How can a small protein grip a helical surface where greasy side chains lie among polar and positively charged ones? Burying the first kind pays, while pulling the others out of water has a cost. This is the problem posed by a site on an HTH domain-containing protein from an Oscillospiraceae bacterium.

The target sequence: MLQYLKKGRKNAVTRSELARLAGMSDRKMRKAIEDLRNEGYLICNLQDGRGYFIADDEQDLKAQMAINNARAMSILVQQKHIRRKLKEIKKEVPR

The starting minibinder, 66 residues long: MTDEEFERIIRRAGPDALEILRAADARGDADISDVRILADNAALMGPEGVEQFLRHFRHYARVLAQ

All structures and binding effects described here come from a prediction model, not from experiment. Each design makes swaps in the incumbent, the best binder so far, and these carry forward only if they improve on it.

What does H59N/Y60N do in helix 4 of the starting binder, which has no reliable placement on the target? It brings a predicted loss. The variant is not reliably placed either, so contacts cannot explain the cost of trading two rings for small amides.

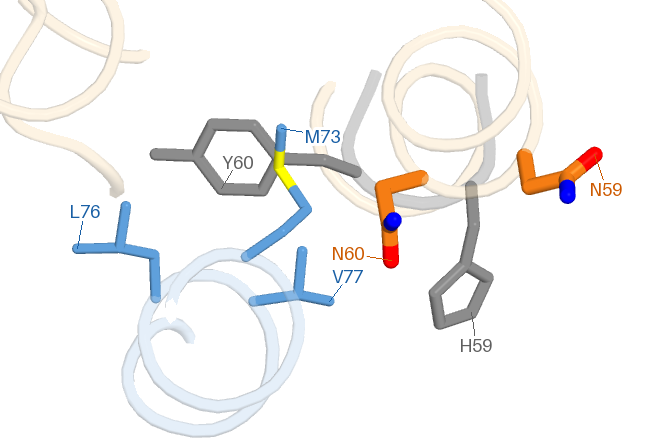
H59N/Y60N near target M73, L76 and V77, with old side chains gray, new ones orange and target residues blue. In every panel, a dashed line is a polar contact in that particular model; only those that persist from model to model count as bonds in the text.

How about H56D/Q66Y, which puts an acid in helix 4 and a ring at the chain's end? The pair is predicted to be tolerated, with little change. Placement remains uncertain, and the starting binder stays the incumbent.

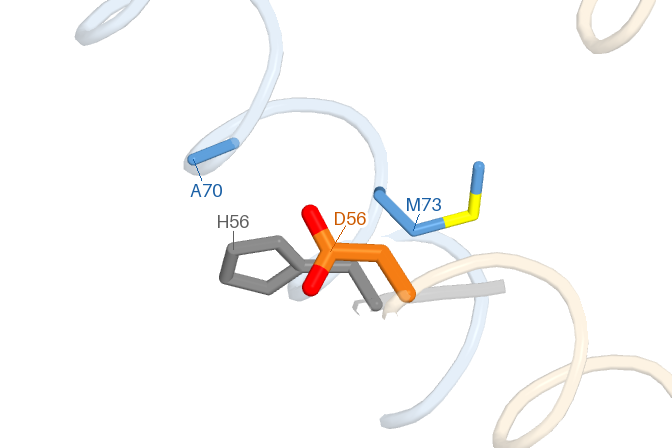
H56D beside target A70 and M73.

Does it matter if D29E lengthens a loop acid by one carbon? The swap is predicted to be advantageous and carries forward. The binder now takes a defined position, with E29 lying against target K80 and R84 and forming a salt bridge to R84. The extra reach probably lets the carboxylate meet this positive patch.

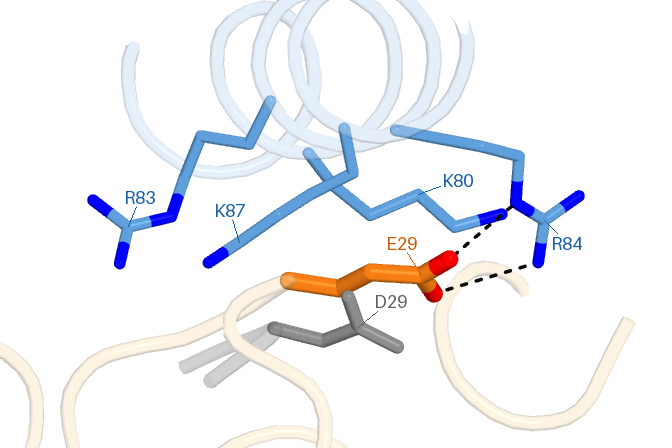
D29E with target K80, R83, R84 and K87.

What follows from A30L/L38H? Binder A30 grazes target R83, while L38 in helix 3 rests against target N69, A72 and M73, with a backbone hydrogen bond to N69. The predicted loss is large, and the defined placement disappears. Polar histidine may suit that largely nonpolar patch poorly, though the bulkier loop residue could also be responsible.

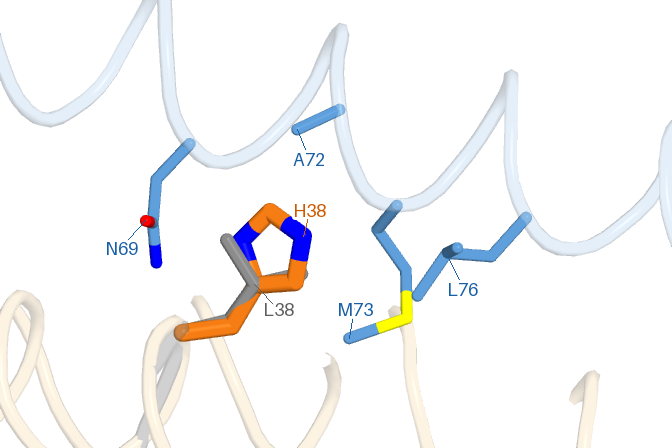
L38H laid onto the earlier design's pose, with target N69, A72, M73 and L76.

What if E29D/A42G shortens the acid that pairs with target R84 and removes a methyl group brushing target N69? This is predicted to be damaging, and placement becomes uncertain. That fits a need for glutamate's reach, although glycine may also loosen helix 3.

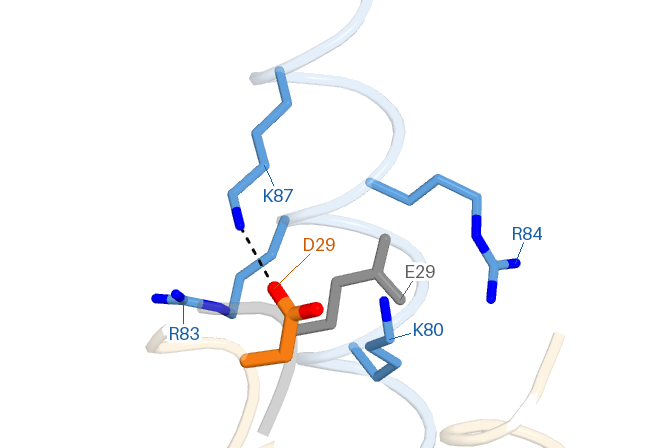
E29D with target K80, R83, R84 and K87.

Can A61I matter, when this helix 4 alanine has no lasting contact with the target? It produces a predicted loss, leaving the binder without a dependable position. The contacts offer no explanation.

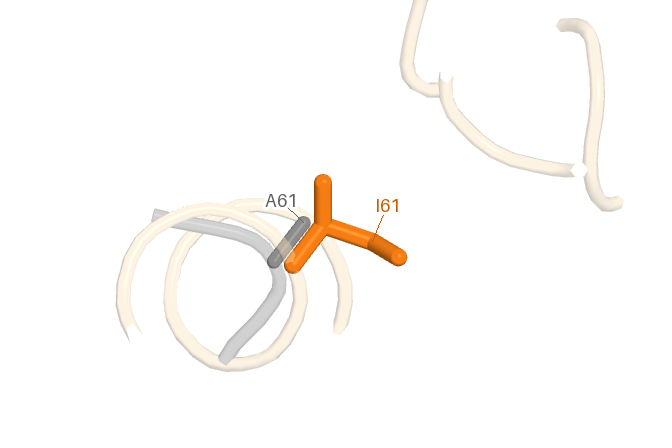
A61I, with no target residue near enough to draw.

What does V63I do to a valine that touches target V77 and K80 and has a backbone hydrogen bond to K80? It is predicted to be severely damaging, and no clear binding arrangement survives. Both side chains are nonpolar and branched, so a close requirement for shape seems likely.

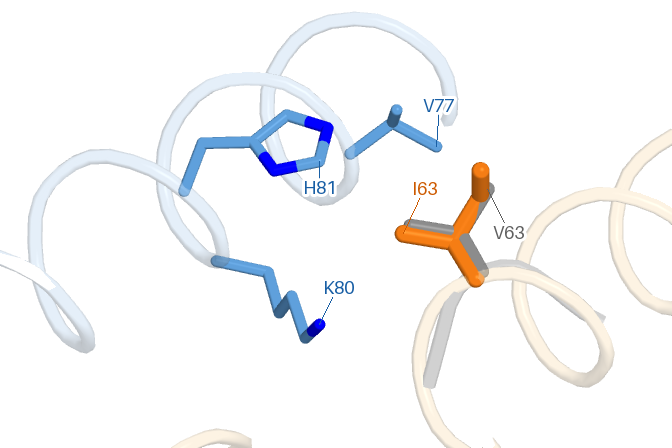
V63I beside target V77, K80 and H81.

How does L38F fare, placing a ring where leucine meets target N69, A72 and M73? A large predicted loss follows, with no trustworthy placement. Being greasy is apparently not enough here, and the broad, rigid ring may simply not fit.

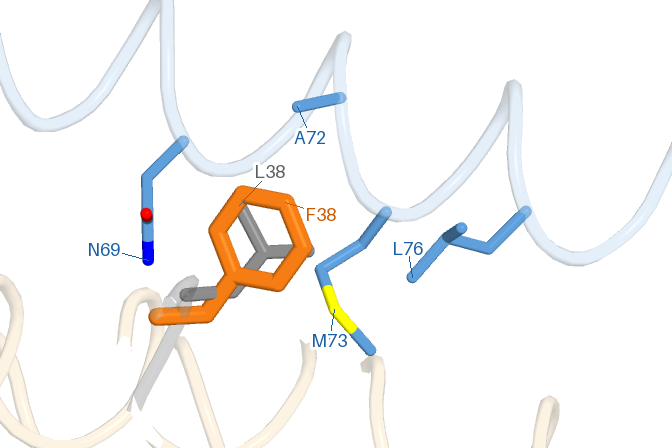
L38F with target N69, A72, M73 and L76.

What about F53Q/H56L in helix 4, where F53 touches target M73 and H56 touches target A70 and M73? A predicted gain makes this the incumbent. Q53 hydrogen bonds to target N69, and L56 covers target N69, A70 and M73, although binder M45 and Q52 lose touch with target N69 and A66, respectively. Amide against amide and leucine against nonpolar surface are both plausible benefits, but their contributions cannot be separated.

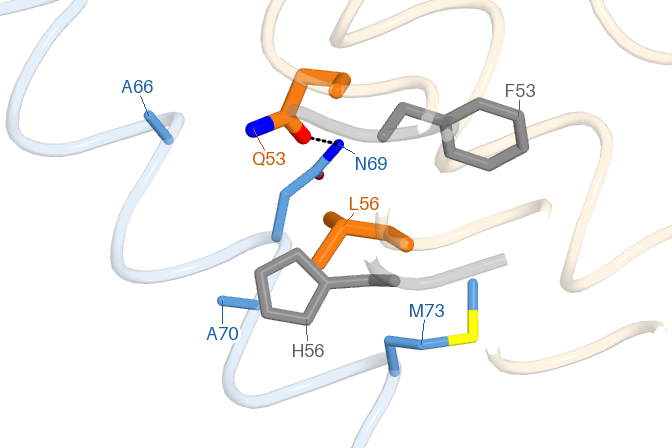
F53Q/H56L with target A66, N69, A70 and M73.

What happens with D34N/M45S in helix 3? D34 leans on target L76, and M45 covers target M65 and A66, with a backbone hydrogen bond to K62. The design is predicted to be damaging. N34 keeps its contact, but S45 only skims target K62 and M65, and binder Q53 and L56 pack less against target N69. Losing methionine's long nonpolar chain is a likely cause, though neither swap is tested alone.

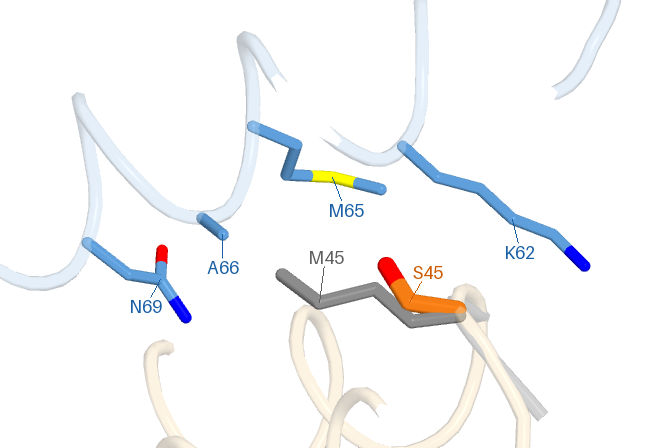
M45S with target K62, M65, A66 and N69.

How does D34F/L38M play out, changing the aspartate against target L76 and the leucine against target N69, A72 and M73? The result is a predicted loss. Both new residues keep those partners, while target N69 gains contact with binder M45 and loses it with L56. These small shifts do not explain the outcome.

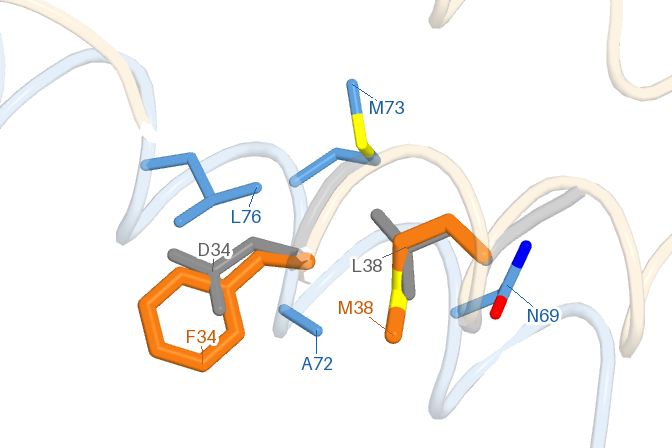
D34F/L38M beside target N69, A72, M73 and L76.

What comes of R27D/A61I? Binder R27 has a backbone hydrogen bond to target K87 but sits near the like charge of target R84, while A61 has no steady partner. The pair is predicted to be advantageous, and both swaps stay. D27 keeps the backbone bond, E29 adds a salt bridge to target K87, and binder L44 reaches target M65, though some packing at target N69 and A72 goes. Since A61I alone is unfavorable in an earlier incumbent, relief of charge repulsion is the likelier explanation.

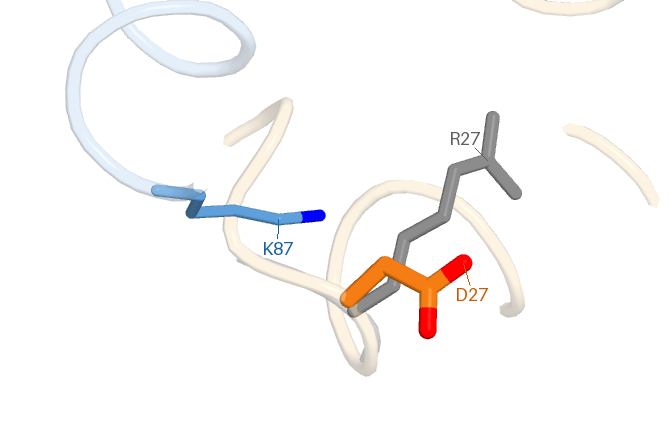
R27D beside target K87.

Does I37A, trimming a helix 3 residue with no persistent target contact, change anything? It yields a predicted gain and joins the incumbent. A37 has no steady partner either, so the contacts leave this unexplained.

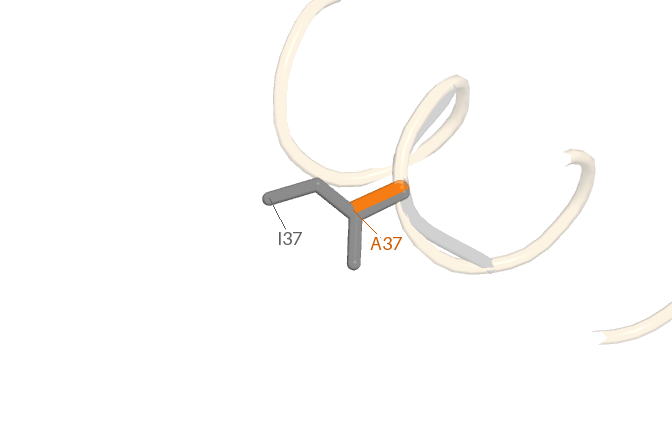
I37A, with no target residue within drawing range.

And D25S/D40S, which removes acids in helices 2 and 3 that make no regular contact with the target? This is predicted to be advantageous and is kept. Neither serine engages the target steadily, but binder E29 now nestles against target K87, and M45 regains target N69. The effect is presumably indirect.

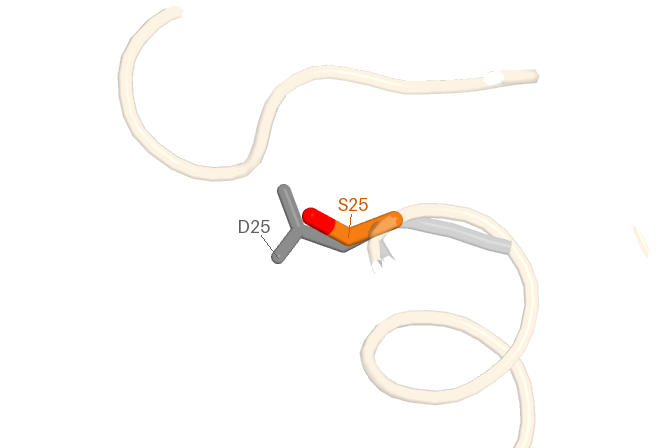
D25S, with no target residue close enough to show.

Where does D34E/V63T lead, given that D34 touches target L76, and V63 touches target V77 and has a backbone bond to K80? It leads to a large predicted loss. E34 gains a salt bridge to target R83, but T63 keeps only the backbone bond. In the binder's loop, G28 loses its backbone bond to target R83, and E29 its packing against target K80 and K87. A hydroxyl beside target V77, a disturbed loop, or both may outweigh the new charge pair.

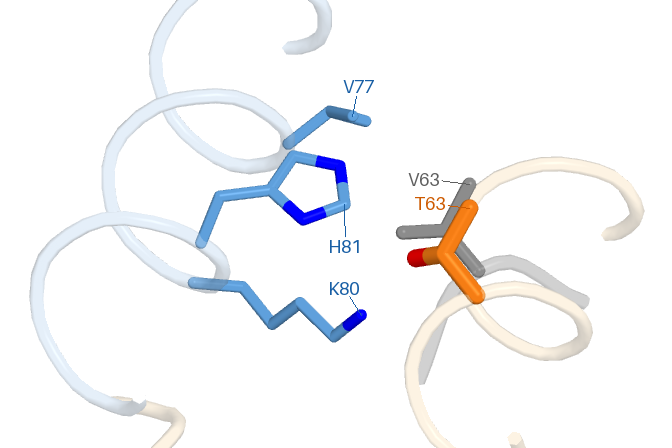
V63T with target V77, K80 and H81.

What is the effect of Q53L/L64F, replacing the glutamine bonded to target N69 and the leucine against target K80? It is predicted to be strongly damaging, and the binder's position becomes unclear. Leucine's side chain cannot supply that hydrogen bond, and phenylalanine may crowd the lysine, so either could contribute.

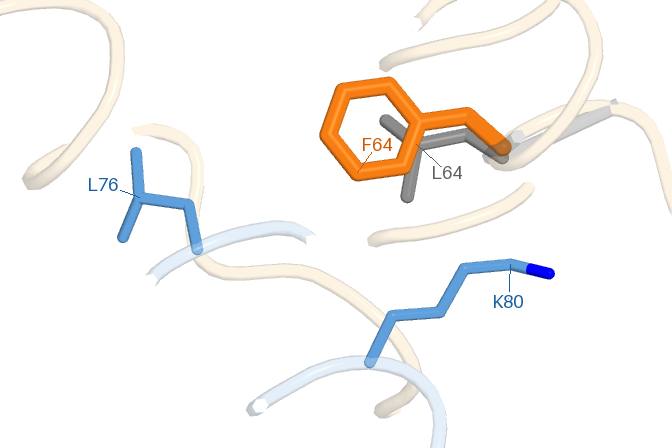
L64F near target L76 and K80.

What does E29H do to the glutamate that lies against target K80, R84 and K87 and forms salt bridges with the latter two? The predicted loss is large. H29 still touches K80 and K87, hydrogen bonds to K87 and makes a backbone bond to target R83, but the salt bridges vanish, as does binder V63's backbone bond to K80. Negative charge seems to matter here as well as reach.

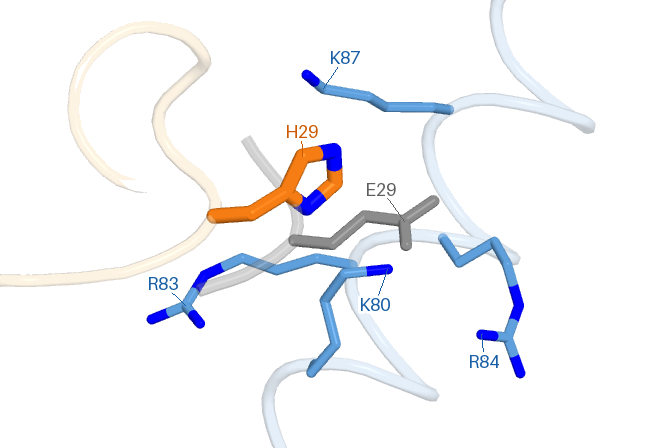
E29H with target K80, R83, R84 and K87.

How does L56D/F57L fare, when both old residues meet target M73 and L56 also covers target A70? It is predicted to be highly damaging. D56 retains only M73, L57 scarcely reaches it, and binder L38 and Q53 lose their hydrogen bonds to target N69. Thinner nonpolar cover around M73 is the probable cause. Aspartate at 56 may be tolerated in the starting binder because it has no settled interface to disrupt.

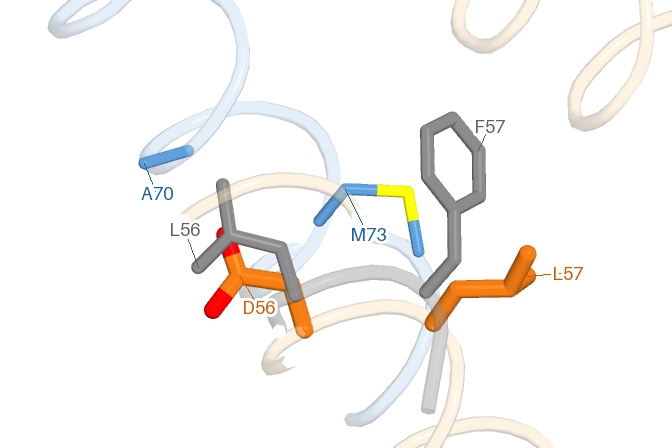
L56D/F57L beside target A70 and M73.

What about E29P/V63E, which replaces the acid paired with target R84 and K87 and the valine against target V77? A large predicted loss results, with no reliable placement. Proline removes the charge and constrains the loop, while glutamate brings charge to a nonpolar contact, and either might be enough.

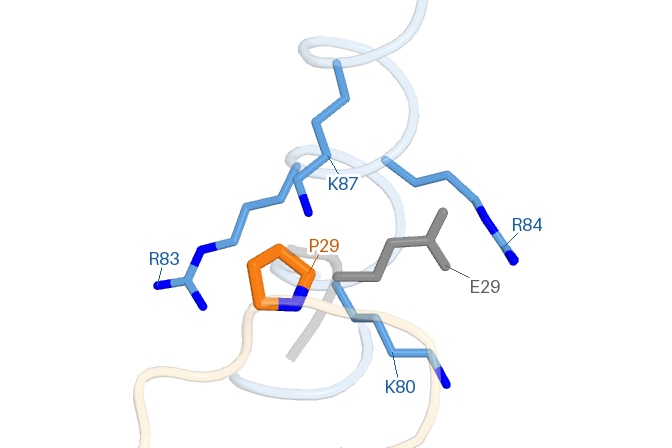
E29P with target K80, R83, R84 and K87.

The best design overall carries D25S/R27D/D29E/I37A/D40S/F53Q/H56L/A61I. It shows a large predicted gain over the start and has a confidently modelled interface.

Its sequence: MTDEEFERIIRRAGPDALEILRAASADGEADISDVRALASNAALMGPEGVEQQLRLFRHYIRVLAQ

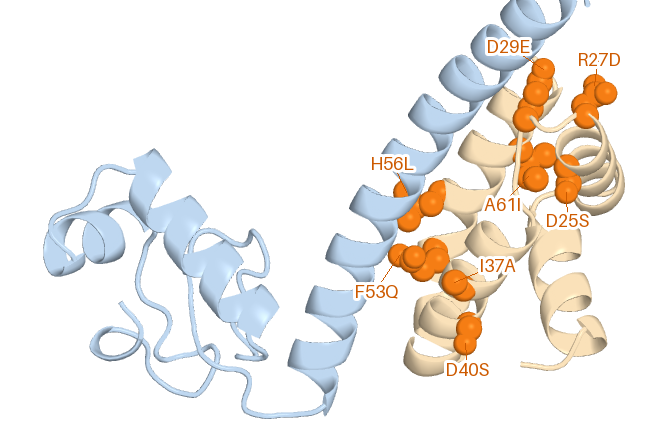
The final complex, with the target pale blue, the binder pale orange and side chains that differ from the start as orange spheres.

What, then, does this target want? At its positive end, the predictions favor glutamate at binder position 29, with the length and charge to pair with target R84 and K87, and probably no positive charge at binder position 27. Around target N69, they favor hydrogen bonds from binder N41 and Q53, along with the backbone bond involving L38.

The rest of the modelled grip is mostly nonpolar. Binder L44 and M45 cover target M65, while binder L38, L56, F57 and Y60 surround target M73. Binder D34 and Y60 meet target L76, binder Y60 and V63 meet target V77, and binder L64 lies along target K80.

The predictions argue most directly against phenylalanine at binder position 38, isoleucine at 63, and a shorter or neutral residue at 29. Paired swaps also suggest avoiding polar residues at 38, 45 and 63, an acid at 56, and a greasy residue at 53. Side chains matched in both shape and chemistry are expected to serve better than added bulk.